The target was a TIGR03757 family integrating conjugative element protein from Pseudoalteromonas, or possibly one domain of it. Its site was a mostly helical surface that combined nonpolar side chains with scattered polar and charged ones. All structures and binding effects described here were predicted by computation and are not experimental results.

Target sequence: MYLSKHVLFVLALASSCAVASTQPKGGFSDAWPKKIEVFYDYSAGNVSEVEVAGIELVYYQLDKPAGLQGEISKKLPTNLDDAAAFMSQYANSEEGKKQIQAIVDGYQGVGRAYGLGVTKLPATVIDERYVVYGTTDVNQALRIYQKQGGTHE

Starting binder, a 93-residue minibinder: MSEVEKVLNKIADLEPDERRKRFIKASIKVLAEGQEEFIGLLVGGALMIVDKVDDELYEEIREVVEKYKDSDSLAKQALERILEIVEAKRARQ

Modelled complex:
């Protein structure tokens, strides 16, 4: 089931501090990044998710889950049994499944940000250790990364 | 408090506490009825209102975490870590 699998992925990523980035080696810069994670909020405007050959790109809008939950909570009946019935019916609808998945994906980003030590937004994190603050543009982040020698902290 | 936490708290504070509590309680009820998809929403909701989770709501959340304590699932590990964060933040003013 979509939601069950995504819940497990989100929770696993929240615990992923243990997969800490490898220490950089001096003078070595020929490794192409394998993973880039972009953390942002609505103030970044429209963020277009791009593809870059050979790189896993993941985008986390950190304010999205709270916004989506707020919209759902505004619709909840005051009676708790009725609210639970609404939530159950919503979760079983196609739109509800899509929205809940978006909320879960956003919380995955929160856990990931804590695990990677991200403290400012926007942030583009390369290979779990090199952080470029102030941009959601993956190509710009890659240029800055390459200028810094590729694999150094 | 990091900018990540500030963003989440600012947006979460746009809603009355009682509305957010109702959302969390409804999620707990649906989860108790067997819809495990709501585990992530419950954890996320707790993170977003951590300074505003009263003792009654906190105990309800703890009961869900206890339900999964013997699970081999990755959900158990994340729930325990999130509960640690909630407990640490509740201990502060």
């Amino acid at each position: 089931m979509y939601l069950s699998k995504h819940v497990l992925f989100v929770l696993a990523l929240a615990s992923s501090c243990a997969v800490a980035s490898t220490q950089p080696k001096g003078g070595f810069s020929d490794a192409w990044p394998k993973k880039i994670e972009v953390f942002y909020d609505y103030s970044a405007g429209n963020v277009s998710e791009v593809e870059v050959a050979g790189i896993e790109l993941v985008y986390y809008q950190l304010d999205k889950p709270a916004g989506l939950q707020g919209e759902i909570s505004k619709k909840l009946p005051t009676n708790l049994d009725d609210a639970a019935a609404f939530m159950s019916q919503y979760a079983n609808s196609e739109e509800g499944k899509k929205q809940i998945q978006a909320i879960v994906d956003g919380y995955q980003g929160v856990g990931r940000a804590y695990g990677l030590g991200v403290t400012k937004l926007p942030a583009t994190v390369i290979d779990e250790r090199y952080v470029v603050y102030g941009t959601t543009d993956v190509n710009q982040a890659l240029r800055i990364y390459q200028k810094q020698g590729g694999t150094h902290e | 408090m990091s900018e990540v936490e500030k963003v989440l708290n600012k947006i979460a504070d746009l809603e009355p506490d009682e509305r957010r509590k109702r959302f969390i309680k409804a999620s707990i009820k649906v989860l108790a009825e067997g819809q495990e998809e709501f585990i992530g929403l419950l954890v996320g909701g707790a993170l977003m209102i951590v300074d505003k989770v009263d003792d009654e709501l906190y105990e309800e959340i703890r009961e869900v975490v206890e339900k999964y304590k013997d699970s081999d699932s990755l959900a158990k590990q994340a729930l325990e870590r999130i509960l640690e964060i909630v407990e640490a933040k509740r201990a502060r003013q």

At the start, binder helix 1 lay near target L62 and L121, helix 2 ran along target Q69 to S88, and helix 3 reached target I100 and I103. Each design was made from, and compared with, the best one so far, called the parent. All edits were to the binder.

## Design 1

Predicted binding after V4I, I11L and A78V was weaker. In helix 1, I4 kept its packing on target L62, V118 and L121 and added Y114, while L11 still met target D63 and A66. V78, in helix 5, had no stable contact. The binder shifted, but these contacts did not explain the loss.

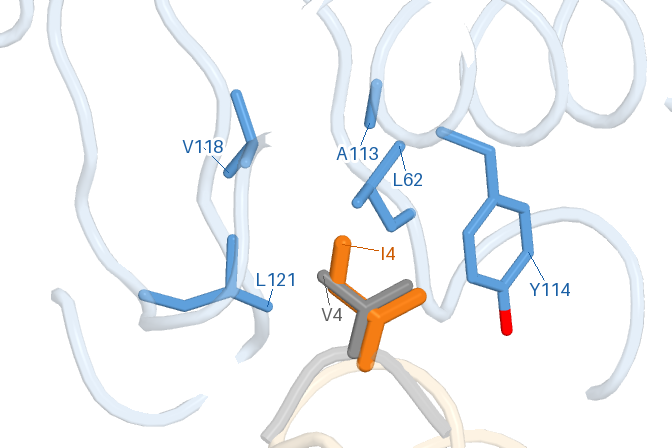
V4I with target L62, Y114, V118 and L121, showing the old side chain in gray, the new one in orange and target residues in blue. Dashes in these pictures mark polar contacts in a single prediction; the text follows the consensus of the predictions, so the two can differ.

## Design 2

The set R22Y, L41F and M48F fell far below the parent in prediction. R22 in helix 2 had rested on target T78 and A83; in helix 3, L41 had met target I100 and I103, and M48 target A66. No reliable pose emerged, perhaps because rigid rings could not fit where flexible chains had.

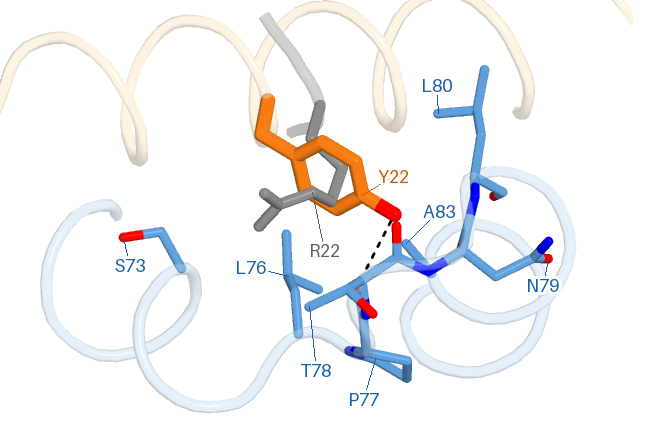
R22Y with target S73, L76, P77, T78 and A83.

## Design 3

E3N and L74I left the modelled hold about the same. E3, in helix 1, had hydrogen-bonded to the backbone of target T119 and L121, whereas N3 only grazed T119. As the binder shifted, I74 in helix 5 reached target Q108 and binder K10 formed a salt bridge with target D41, possibly compensating.

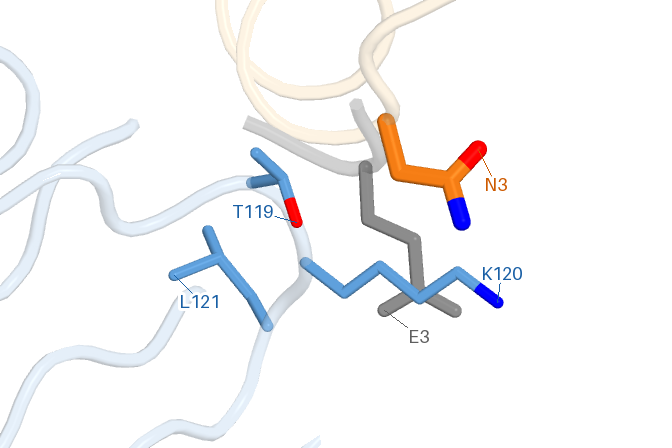
E3N with target T119, K120 and L121.

## Design 4

With R19L and E37R, the binder was predicted to bind more weakly than the parent. R19, in helix 2, had packed on target S73 and K74, but L19 hardly reached S73. R37, in helix 3, only brushed the target, and the shifted pose took binder M48 off target A66. Either edit could have been responsible.

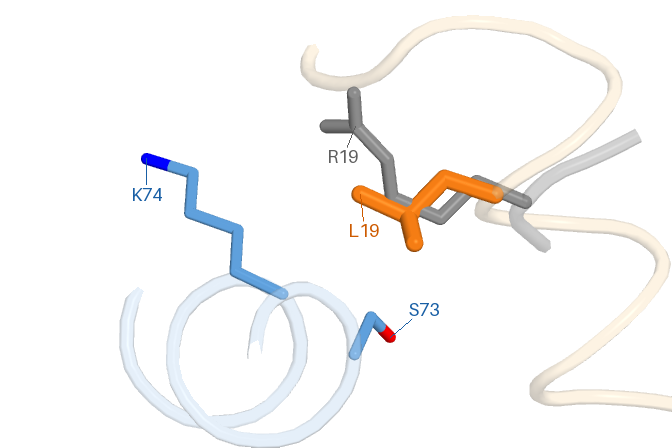
R19L with target S73 and K74.

## Design 5

Computed binding after K25R and A26E was much weaker. In helix 2, K25 had lain against target L80 and A26 against target A83. The new pose was too uncertain to read, but a larger, charged side chain at position 26 plausibly suited this close, nonpolar contact poorly.

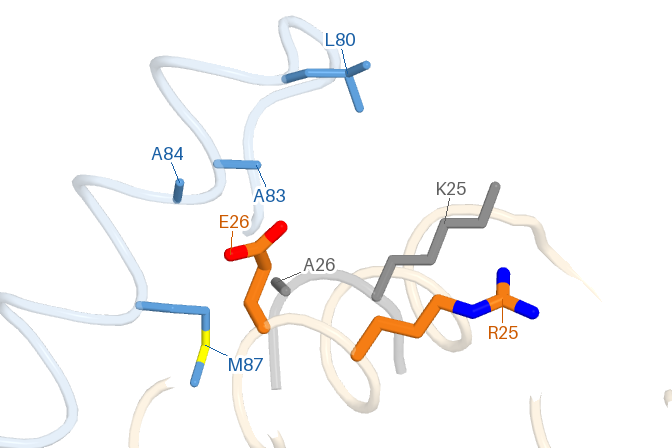
A26E and K25R with target L80, A83, A84 and M87.

## Design 6

F23N, V30F and L41A together greatly underperformed the parent in prediction. F23, in helix 2, had packed on target Q69, I72, S73, L76 and M87, and V30 on target A84 and S88. No dependable pose was found. Shrinking F23 and L41 probably removed nonpolar packing, while F30 may have crowded the target helix.

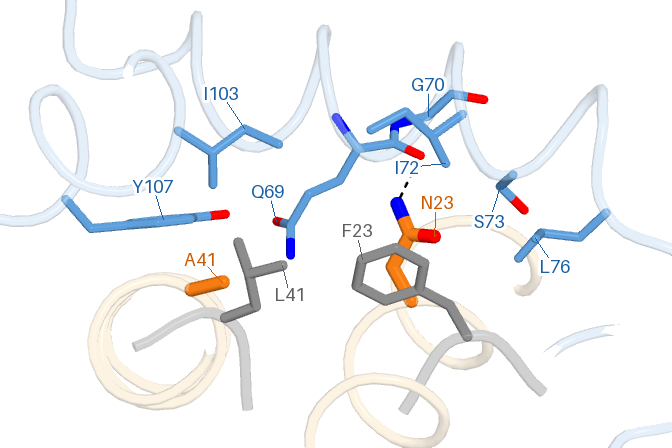
F23N and L41A with target Q69, I72, S73, L76 and I103.

## Design 7

S2Q, E5F and E37R loosened the predicted hold. Near the binder's N-terminus, Q2 moved from target T119 to Y114, which F5 touched as E5 had. R37 found no lasting partner. The pose shifted, separating binder E3 from target K120 and L121, and binder F38 from target A91.

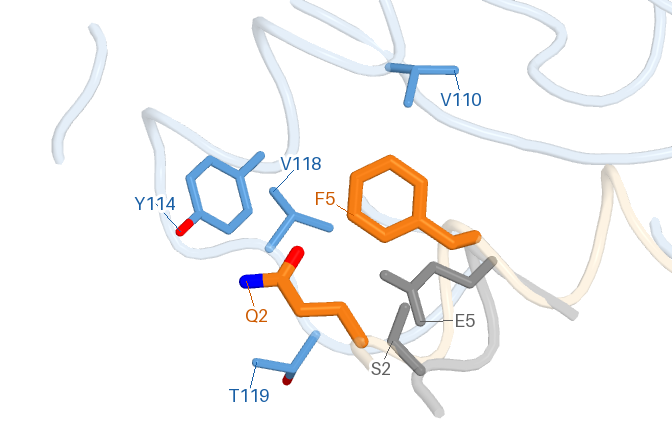
S2Q and E5F with target V110, Y114, V118 and T119.

## Design 8

Carrying V30A and Q35L, the binder was expected to bind more strongly than the parent. V30 had packed on target A84 and S88, while A30 only skimmed S88. In the following loop, L35 replaced a hydrogen bond to target S88 with packing. Less bulk at position 30 may have let the binder reseat, even though binder E3 lost its hydrogen bonds. This design became the parent.

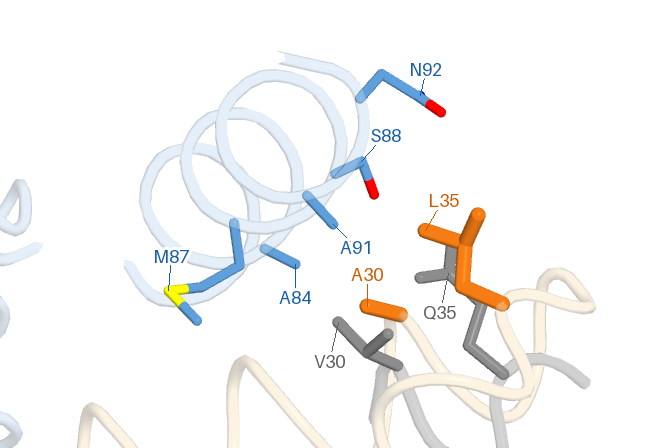
Q35L and V30A with target A84, M87, S88 and A91.

## Design 9

Modelled binding after E15H, A26E and K52P was far weaker. Positions 15 and 52 had no stable target contact before or after. E26 reached beyond target A83 to L76 and M87, placing a charge among nonpolar groups, and binder K29 lost its salt bridge to target D81. Proline may also have disturbed helix 3.

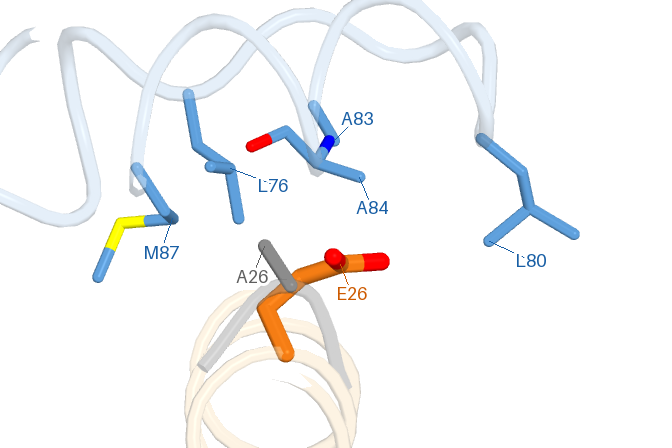
A26E with target L76, L80, A83, A84 and M87.

## Design 10

The pair K29R and V50L fell short of the parent in prediction. R29, in helix 2, kept the salt bridge to target D81 and packed on target L80 and A84. L50, in helix 3, stayed off the target, while binder M48 lost target Y107. The cause of the decline was unclear.

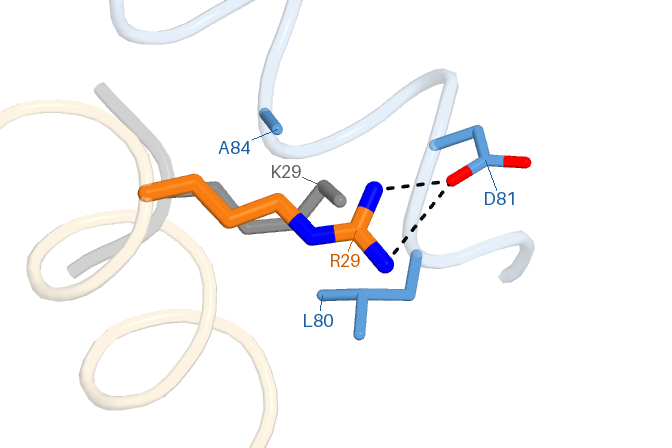
K29R with target L80, D81 and A84.

## Design 11

E15D, R19D and K25F gave a looser computed hold. D15 remained out of contact, D19 exchanged packing on target S73 for a backbone hydrogen bond, and F25 scarcely touched target L80, where K25 had packed. Binder R22 and F23 lost target T78 and L76, respectively, suggesting that helix 2 sat less snugly.

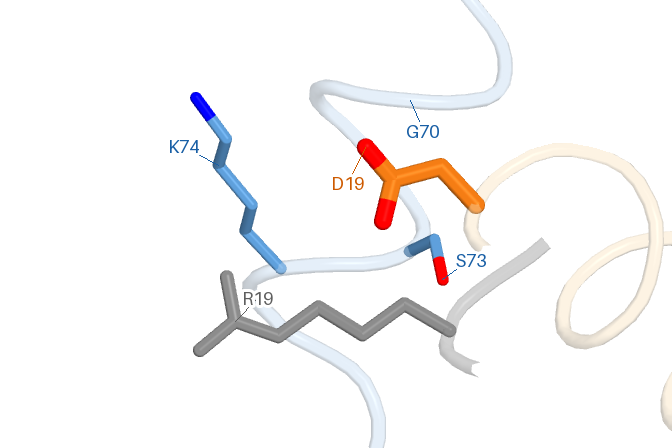
R19D with target G70, S73 and K74.

## Design 12

With R20Q and G40E, the binder was predicted to bind more strongly than the parent. R20, in helix 2, had only grazed target S73, whereas Q20 hydrogen-bonded to target Q69 and the backbone of A66, a role suited to its amide. E40 packed on target V104, which glycine had hardly reached, and may have steadied helix 3. Both edits were carried forward.

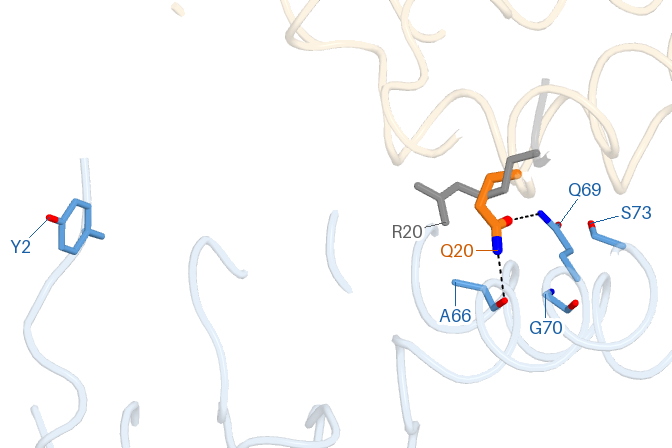
R20Q with target A66, Q69, G70 and S73.

## Design 13

Predicted binding after L35Q and R81E was much weaker. L35 had packed on target S88, but Q35 merely brushed S88 and N92. The pose shifted, and binder Q20 lost its bond to target A66. Position 81, in helix 5, had no stable target contact, so its charge reversal may have acted through the binder's fold.

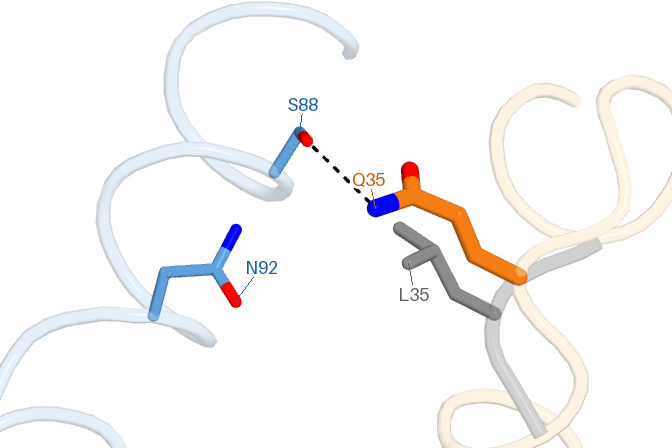
L35Q with target S88 and N92.

## Design 14

The set R19L, Q20L and G45A stood far below the parent in prediction. L19 kept a backbone hydrogen bond to target S73 and packed on S73 and K74. L20 still touched target A66 and Q69, but its side chain could not hydrogen-bond, a likely cost. A45, like the glycine, barely met target Y107, though it may have strained packing around helix 3.

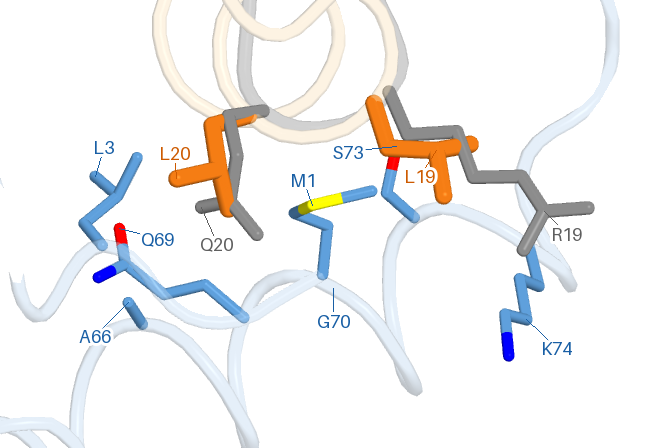
Q20L and R19L with target A66, Q69, S73 and K74.

## Design 15

R19L, L35Q and V50A tightened the modelled hold. L19 replaced a positive charge near target K74 with packing on S73 and K74. Q35 packed on target A91 as well as S88, and A50 lost a faint contact with target Y114. Binder E37 gained a salt bridge to target K97, and binder K89 reached Y114. R19L and L35Q had both appeared in poorer designs, so their effects probably depended on the accompanying edits. This design became the parent.

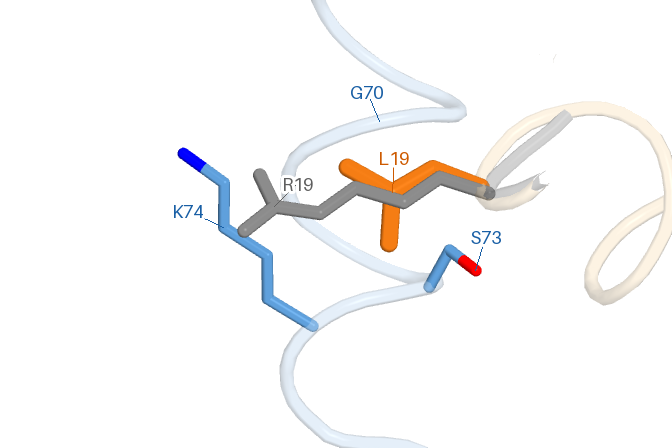
R19L with target G70, S73 and K74, with the old binder laid onto the new pose.

## Design 16

With A26F and Q35N, the binder was expected to bind far more weakly than the parent. A26 had packed on target A83, and Q35 on target S88 and A91. No trustworthy pose resulted. As with glutamate, the ring at position 26 may have been too large, and N35 may have been too short.

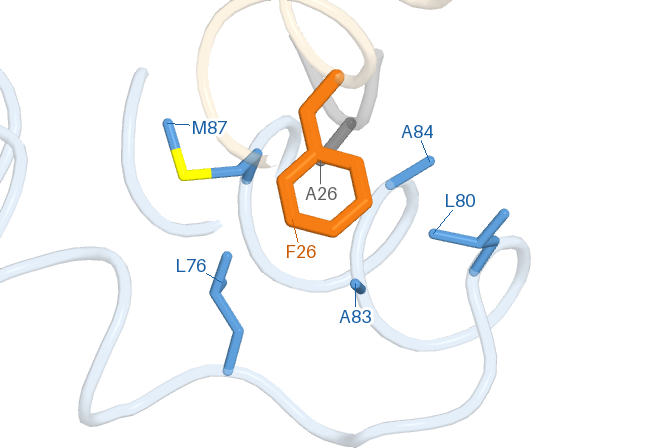
A26F with target L76, L80, A83, A84 and M87.

## Design 17

Computed binding after D17E and L41M was weaker. D17, in the loop before helix 2, had packed on target Y2, a contact E17 lost. M41 added target V104 to I100 and I103, but the binder shifted and its Q20 lost the hydrogen bonds to target A66 and Q69, which may have outweighed that gain.

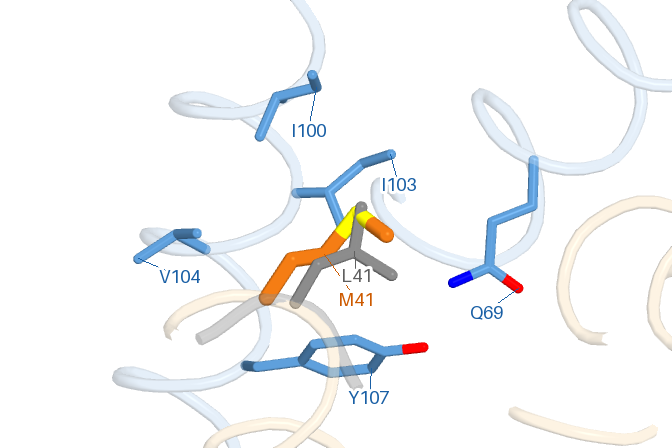
L41M with target I100, I103 and V104.

## Design 18

R22Q, D51S and K52L roughly matched the parent in prediction. R22 had hydrogen-bonded to the backbone of target S73, L76 and P77, whereas Q22 only grazed S73 and L76. In helix 3, S51 remained marginal and L52 newly packed on target F9, perhaps offsetting the lost bonds. The parent was retained.

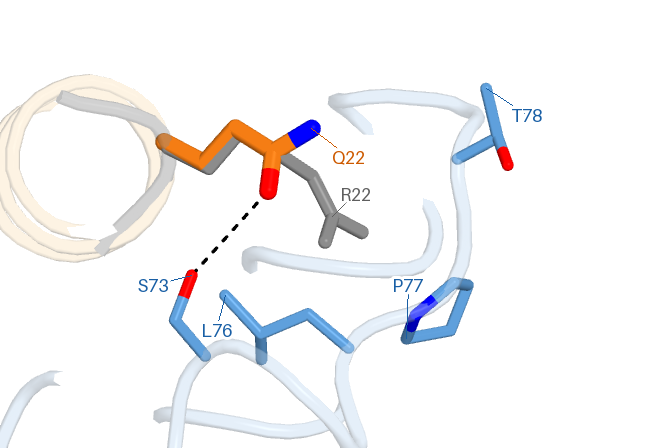
R22Q with target S73, L76, P77 and T78.

## The final binder

Design 15 was the best overall, with a confidently modelled interface and predicted binding far stronger than at the start. It carried R19L, R20Q, V30A, G40E and V50A, and position 35 had returned to glutamine.

Final sequence: MSEVEKVLNKIADLEPDELQKRFIKASIKALAEGQEEFIELLVGGALMIADKVDDELYEEIREVVEKYKDSDSLAKQALERILEIVEAKRARQ

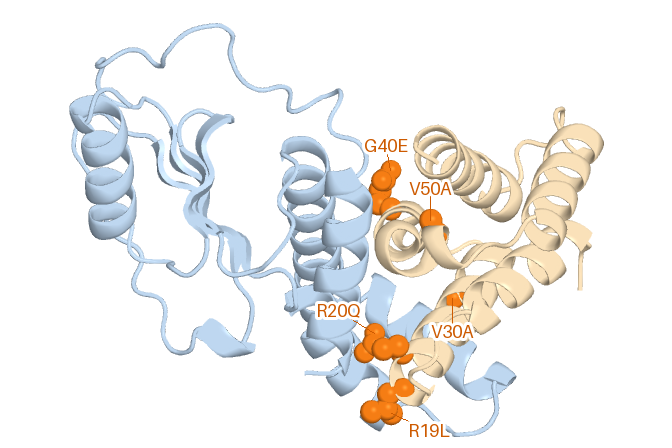
The final complex, with the target in pale blue, the binder in pale orange and side chains that differ from the start as orange spheres.

## What the predictions favored

Because edits came in groups, the preferences at single positions remained inferences. The predictions favored a nonpolar core on binder helices 2 and 3: F23 against target I72 and M87, F38 against target M87, A91 and I100, L41 against target I100 and I103, and M48 against target H6, V7, Y107 and V110. They also favored small side chains at binder positions 26 and 30, facing target A83 and S88.

Around that core, the favored binder offered an amide at position 20 for target A66 and Q69, leucine at 19 beside target K74, and complementary charges, with K29 for target D81 and E37 for target K97. Binder E40 rested on target V104, and position 35 accepted leucine or glutamine depending on context. The hydrogen bonds of binder E3 and R22 appeared replaceable.

The predictions argued against combinations that enlarged binder positions 26 or 30, stripped the nonpolar bulk from 23 and 41, put rings at 22, 41 and 48 together, reversed the charge at 37, or gave up the hydrogen bonds of Q20.